Reshaping a nanobody against a Bacillaceae beta-hydroxyacyl-ACP dehydratase

A binder that covers a mixed protein surface must bury greasy side chains without leaving nearby charges and backbone groups short of partners. The site on this target, a beta-hydroxyacyl-ACP dehydratase from Bacillaceae, poses that problem across a helix, several strands and the adjoining loops. All structures and outcomes here are model-based predictions, with no experimental test behind them.

Target sequence: MNYMDLLPHQLPFRLVEKVDTYQPSKLLRTKLNTQKLYWLDNKEEVPYSIMLEGVAQTAVIFIQLETKPLQKNEFPVLGSVKSDYIQKAPLYGGMLSFEVKPLRIHDKQAILEGKVTSNNKIIMGCILTVGVQK

Starting nanobody: QVQLQESGGGLVQPGGSLRLSCTASESLDSLIFIGWYRQISGKERELVARIVIDINSIDYSDSVKGRFTITRDNTKNTVYLQMNSLKRGDTAVYYCNALRAGDSGLVNIWGQGTQVTVSS

Folding the sequences together gives this model.
């Protein structure tokens, strides 16, 4: 299943509330208090698409830190994503953590390992490709 | 829309000092990172100094370590680049750059740049 078909076509919502950890060439971890998602009325759990978007935003930050900030005519592009959704993340009372680690960085393209945790429980793991388009 | 205003560039002799300022139109605490990049004529922009705001982590390029210092003043929404022991190789346009998380996602912001010229 190609995850690209599941991502919203709109530019990402703000799913990075704060940077928790940055270790150059090793990892970037960001956090989001789920109260920022309470506009998702009628949901008891964080949607899968929100968790993938949170990893994607963390990946875009990571690539800019590791290479260069985007220029005015450049846009981040999410390529392929393969993910394992392990368990549900509760919407209420939670803290999401989005973590990326580099598998390969080449010019303006990267393959990253992503992970989502909620209250210290692993929710999802993934491999994603990020690039820059002009 | 967040804007960055740079100032402090100019002409200086080798060994001299300059202090660049970059003021954001909103709180620095709303930014993911902010810092300085420079473009030496004929080359691509390169990192000079950058702060990852939430963890107050500062990165310098190797070419400026020990000579340049980045600091911030949250009350003025301003970052400063103190440039000491300037060399002719530091001649460049210096750009302030920030990444902000906004309502429609990540927004990358560049200032217009300020020229620093080191000559004798």
């Amino acid at each position: 299943m190609n995850y690209m078909d599941l991502l919203p076509h709109q530019l990402p919502f703000r799913l990075v509330e704060k940077v928790d950890t940055y270790q150059p060439s090793k990892l970037l971890r960001t956090k989001l208090n789920t109260q920022k998602l309470y506009w998702l009325d009628n949901k008891e759990e964080v949607p899968y698409s929100i968790m993938l978007e949170g990893v994607a935003q963390t990946a875009v930050i990571f690539i800019q830190l590791e290479t260069k900030p985007l220029q005015k005519n450049e846009f981040p592009v999410l390529g392929s994503v393969k993910s394992d959704y392990i368990q549900k993340a509760p919407l209420y009372g939670g803290m999401l953590s989005f973590e990326v680690k580099p598998l390969r960085i080449h010019d303006k393209q990267a393959i990253l390992e992503g992970k989502v945790t909620s209250n210290n429980k692993i929710i999802m793991g993934c491999i994603l490709t990020v690039g820059v388009q002009k | 829309q967040v804007q960055l205003q740079e100032s402090g560039g100019g002409l200086v002799q080798p060994g001299g000092s300059l202090r660049l300022s970059c003021t954001a139109s909103e709180s620095l605490d709303s930014l993911i990172f902010i810092g300085w990049y420079r473009q030496i004529s004929g080359k691509e922009r390169e990192l000079v100094a950058r702060i990852v705001i939430d963890i107050n982590s500062i990165d310098y390029s190797d070419s400026v370590k020990g000579r340049f210092t980045i600091t911030r003043d949250n009350t003025k929404n301003t970052v400063y680049l103190q440039m000491n022991s300037l060399k002719r190789g530091d001649t460049a346009v210096y750009y302030c750059n920030a990444l902000r998380a906004g309502d429609s996602g990540l927004v990358n912001i560049w200032g217009q740049g300020t020229q620093v010229t080191v000559s004798s």

Residues are numbered sequentially along each chain, not by an antibody scheme. Each round mutates the nanobody and compares it with the reference, the best design so far.

Round 1 tries I32E/V52L/G102S. In CDR1, Ile32 rests on target Ile61; in CDR2, Val52 meets target Val19; and in CDR3, Gly102 grazes target Arg14. The variant ranks far worse, with no reliable binding pose. Placing a carboxylate against a hydrophobic helix residue is a plausible cost, though the three mutations cannot be separated.

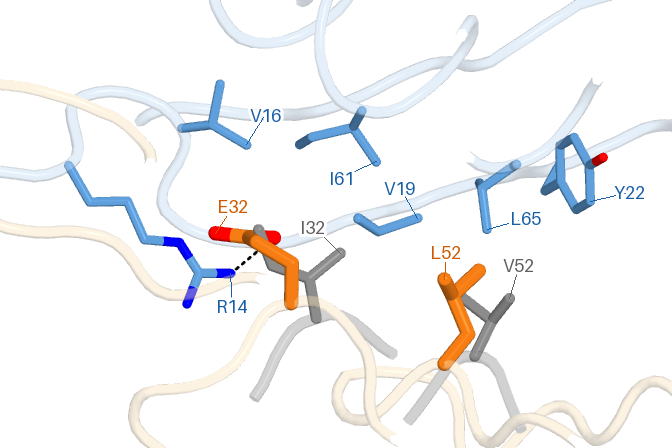
I32E and V52L near target Val19 and Ile61, with old side chains in gray, new ones in orange and target residues in blue. Dashes in these pictures mark polar contacts in a single prediction; some don't hold up in repeat predictions, and the text doesn't count them.

Round 2 makes L106N alone, replacing a CDR3 leucine that lies against target Gln57, Val60 and Ile61. The result is a poorer predicted binder. Asn106 finds no lasting contact, which suggests that hydrophobic burial is given up with nothing in return.

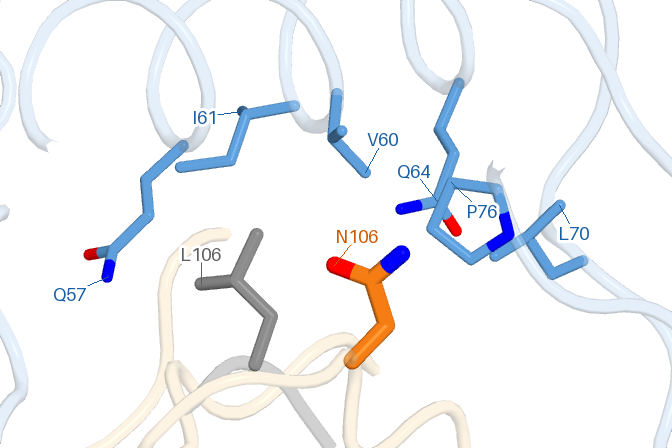
L106N beside target Gln57, Val60 and Ile61.

Round 3 combines D54W/D59W/S104V. Asp54 in CDR2 touches target Lys18 and Val19 and hydrogen-bonds to the Val19 backbone, while Asp59 and Ser104 only brush target Tyr22 and Pro12, respectively. This design is far inferior by the score and cannot be placed with confidence. Tryptophan may be too bulky to replace a small polar residue at the strand.

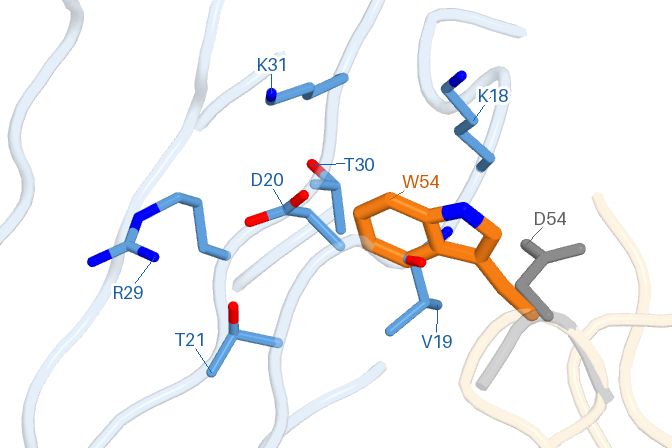
D54W near target Lys18, Val19 and Asp20, with the variant overlaid on the earlier pose.

In round 4 the mutations are F33S/L99R/A101E. Phe33 in CDR1 covers target Gln64, Leu65 and Pro69; in CDR3, Leu99 meets target Ile61 and Ala101 meets target Arg14. The variant ranks far worse, and its position on the target is uncertain. One suspect is Arg99, which would bring a charge onto the hydrophobic face of the helix.

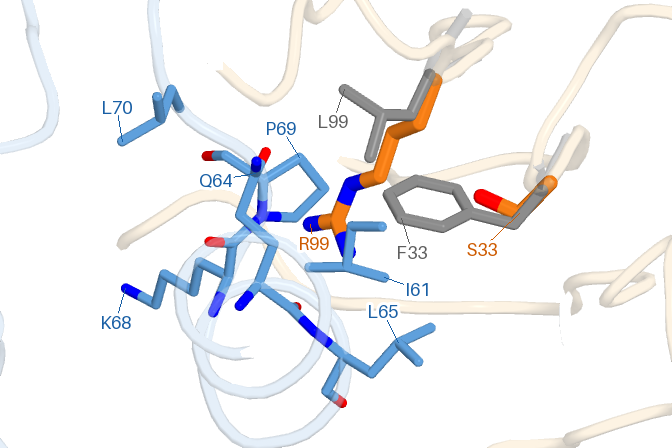
F33S and L99R near target Ile61, Gln64 and Leu65, superimposed on the earlier pose.

Round 5 tests R50V/V52N/L99R. Arg50 in CDR2 lies along target Leu65 and hydrogen-bonds to its backbone, while Val52 and Leu99 touch target Val19 and Ile61. It is a much poorer predicted binder, again without a dependable pose. Valine cannot supply arginine's hydrogen bond, and two nonpolar contact residues turn polar, so several losses may add up.

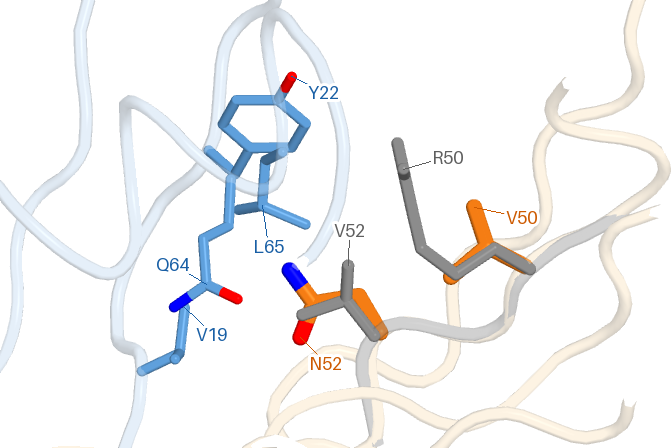
R50V and V52N near target Val19, Tyr22 and Leu65, overlaid on the earlier pose.

Round 6 brings S57H/G102S/L106N. Ser57 in CDR2 has no persistent contact, Gly102 skims target Arg14, and Leu106 sits on target Gln57, Val60 and Ile61. The design is superior by the score and becomes the reference. His57 now lies against target Tyr22 and Pro24, Ser102 lightly touches target Phe13 and Arg14, and Asn106 retains target Ile61. Nanobody Asp103 also reaches target Pro12, while Phe33 loses target Gln64. Since L106N alone ranks worse, the gain probably involves its companions, perhaps the new ring contact at 57.

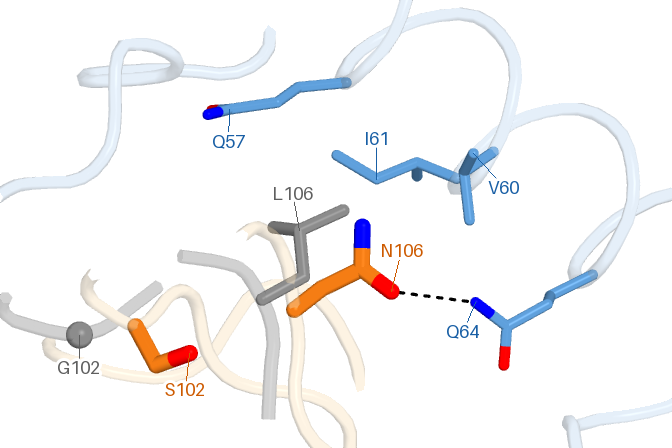
L106N and G102S, shown with target Gln57, Val60, Ile61 and Gln64.

Round 7 alters CDR3 with L99F/S102E/D103E. Leu99 contacts target Ile61, Ser102 grazes target Phe13 and Arg14, and Asp103 rests on target Pro12. The variant ranks worse. Phe99 adds target Gln64 and Glu102 forms a salt bridge with target Arg14, but Glu103 has no stable partner. The contacts do not clearly explain the decline, and they show that a new salt bridge need not mean a better design.

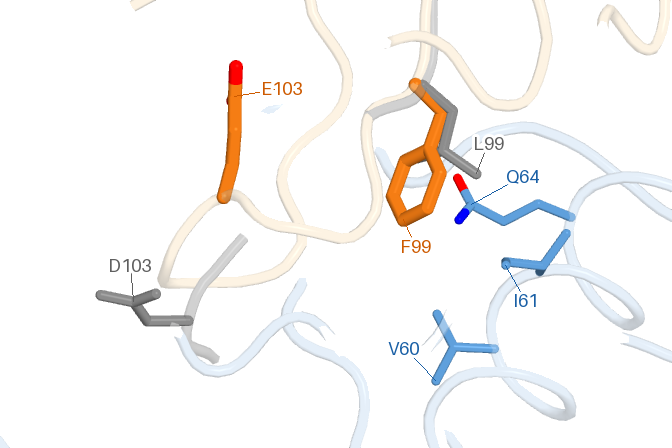
L99F and D103E with target Val60, Ile61 and Gln64, the old binder overlaid on the new pose.

Round 8 introduces F33S/R100S/N108S. Phe33 now leans on target Leu65; in CDR3, Arg100 makes no regular contact, and Asn108 hydrogen-bonds to target Gln64 and touches Pro69. This is a better predicted binder, and all three mutations carry forward. Ser108 lies against target Leu70 and hydrogen-bonds to its backbone, Ser33 only brushes target Leu65, and Ser100 stays unengaged. Nanobody Leu99 shifts from target Ile61 to Leu65, Val52 gains target Tyr22, and Asp103 leaves target Pro12. Smaller side chains may let the loops settle differently. Evidently Ser33, also present in round 4, can be tolerated.

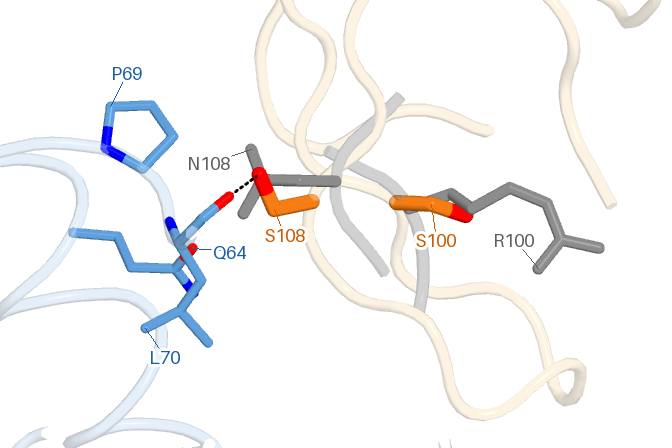
N108S and R100S, shown with target Gln64, Pro69 and Leu70.

Round 9 makes N56D at a CDR2 position with no consistent target contact. The ranking is essentially unchanged, so the reference stays. Nanobody Asp103 regains target Pro12, but Asp56 itself finds no partner, which probably explains why its charge matters so little.

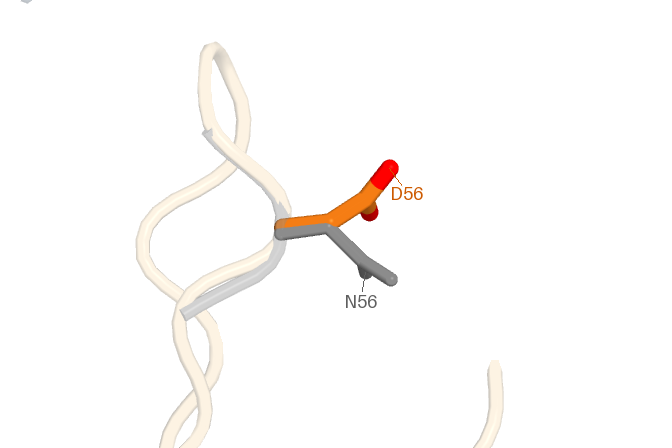
N56D, with no target residue near enough to be drawn.

Round 10 tries V107G, removing a CDR3 side chain that only skims target Val60, Gln64 and Leu70. The variant ranks better and is the new reference. Gly107 makes no lasting contact, but neighbouring Asn106 now touches target Leu70 and hydrogen-bonds to the backbone of target Gln71 and Glu74. Glycine's small size and backbone freedom likely let the asparagine reach this loop. A mutation can thus help through the residue next to it.

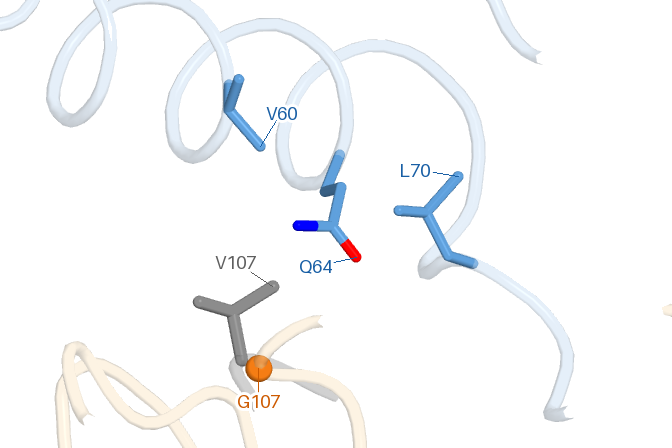
V107G beside target Val60, Gln64 and Leu70.

Round 11 tests H57F, where the histidine lies against target Tyr22 and Pro24. The two designs are about level by the score, and His57 is kept. Phe57 holds the same partners, suggesting that either flat ring serves. Elsewhere, Ala101 gains a backbone hydrogen bond to target Arg14 and Ser108 gains target Pro69, while Asp54 loses a salt bridge with target Lys18.

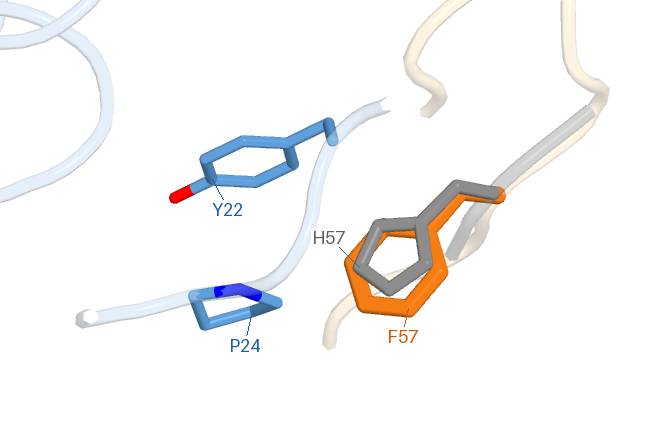
H57F next to target Tyr22 and Pro24.

Round 12 applies D54A/D59Y/S108L. Asp54 pairs with target Lys18 and the Val19 backbone, Asp59 grazes target Tyr22 and Pro24, and Ser108 bonds to the backbone of target Leu70. The design ranks far worse and yields no trustworthy pose. Neither alanine nor leucine can hydrogen-bond through its side chain, so two polar anchors are probably lost together.

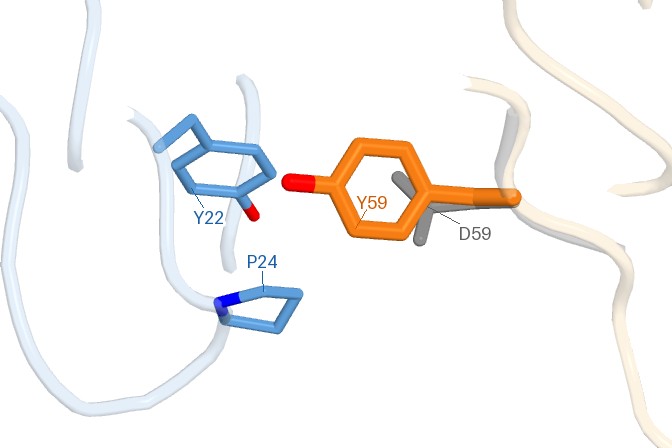
D59Y near target Tyr22 and Pro24, superimposed on the earlier pose.

Round 13 makes S108N, restoring the original residue in place of the serine that touches and hydrogen-bonds to target Leu70. It is inferior by the score. Asn108 bonds to target Gln64 instead, nanobody Asn97 and Leu99 lose target Pro69, and Trp110 loses its hydrogen bond to the target Leu70 backbone. This single change supports serine here, probably because a short side chain lets the binder sit close to the target loop.

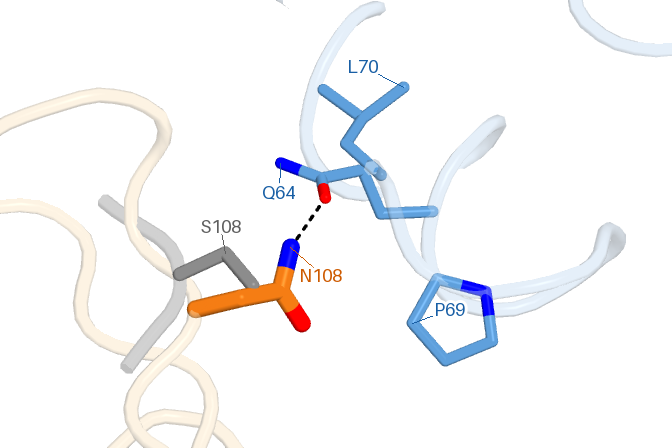
S108N among target Gln64, Pro69 and Leu70.

Round 14 combines S33W/D103R/N106I. Ser33 brushes target Leu65, Asp103 meets target Pro12 and Phe13 and bonds to the Phe13 backbone, and Asn106 holds the target loop at Leu70, Gln71 and Glu74. The result is a far poorer predicted binder. Trp33 covers target Gln64, Leu65 and Pro69, and Ile106 contacts target Gln57, Val60 and Ile61, with a backbone hydrogen bond to Gln64. However, Arg103 only grazes the like-charged target Arg14, and nanobody Ser30, Ile32 and Val52 each lose a contact. The added hydrophobic packing apparently cannot repay the lost loop hydrogen bonds.

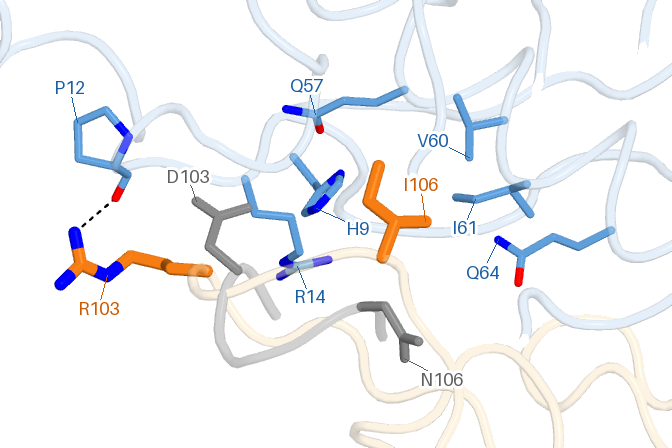
N106I and D103R near target Pro12, Arg14, Val60 and Ile61, the old binder overlaid on the new pose.

Round 15 tries I32F/D54W/L99I. Ile32 spans target Val19 and Ile61, Asp54 pairs with target Lys18 and Val19, and Leu99 touches target Gln64, Leu65 and Pro69. The variant ranks far worse, with no well-defined pose. Crowding and the lost salt bridge are likely causes. Every variant lacking Asp54 has fallen sharply, although each carries other mutations too.

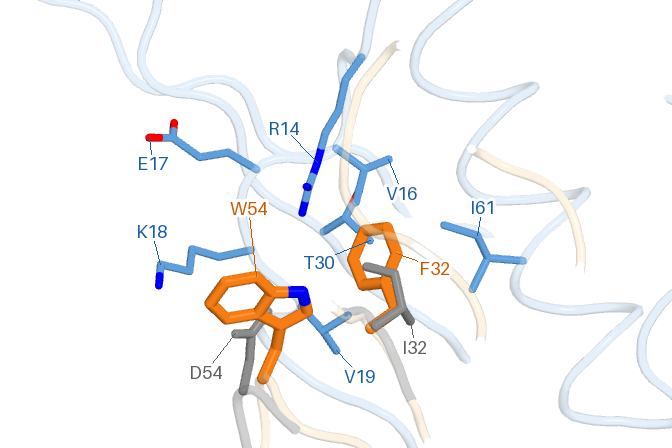
I32F and D54W near target Lys18, Val19 and Ile61, overlaid on the earlier pose.

Round 16 tests S33M/V52W/N106L. Ser33 lightly touches target Leu65, Val52 sits against target Val19 and Tyr22, and Asn106 bonds to the backbone of target Gln71 and Glu74. This design is far inferior by the score, and its placement is unresolved. Tryptophan may overfill the space at 52, and leucine cannot make asparagine's side-chain hydrogen bonds.

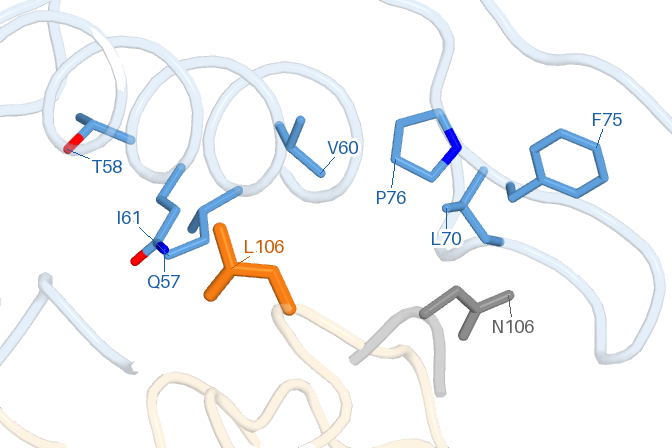
N106L near target Val60, Ile61 and Leu70, superimposed on the earlier pose.

The best design is the reference from round 10, carrying F33S/S57H/R100S/G102S/L106N/V107G/N108S. It ranks far better than the start, and its interface is predicted with confidence.

Final nanobody: QVQLQESGGGLVQPGGSLRLSCTASESLDSLISIGWYRQISGKERELVARIVIDINHIDYSDSVKGRFTITRDNTKNTVYLQMNSLKRGDTAVYYCNALSASDSGNGSIWGQGTQVTVSS

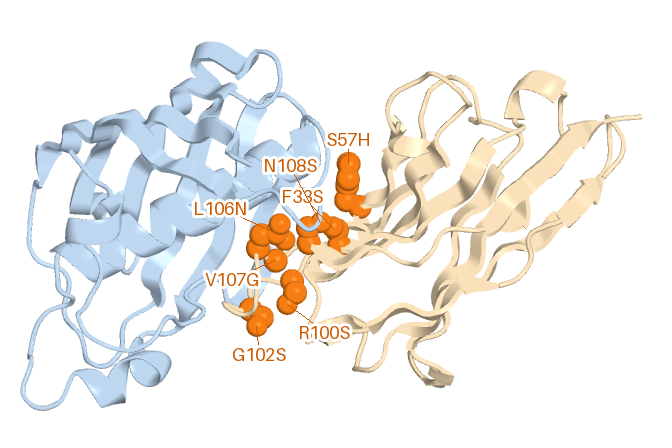
The final complex, with the target pale blue, the nanobody pale orange and the side chains that differ from the start as orange spheres.

For this target, the predictions favor modest hydrophobic side chains flanked by well-placed polar ones. Nanobody Ile32, Val52, Ile55 and Leu99 cover the patch formed by target Val19, Tyr22, Ile61 and Leu65, and a ring at 57, histidine or phenylalanine, suits target Tyr22 and Pro24. Asp54 pairs with target Lys18 and the Val19 backbone, Arg50 with the target Leu65 backbone, and Asp103 with the target Phe13 backbone.

The target loop from Lys68 to Glu74 is best met by a small serine at 108 and an asparagine at 106 with glycine beside it, supported by framework Tyr37, Glu44 and Trp110. Leucine is preferred at 106 in the starting design, so that choice depends on its surroundings. The predictions disfavor charges on the hydrophobic patch, bulky aromatics at 32, 52 or 54, and trading hydrogen bonds to the target backbone for greasy contacts, though these warnings rest on mutations tested in groups.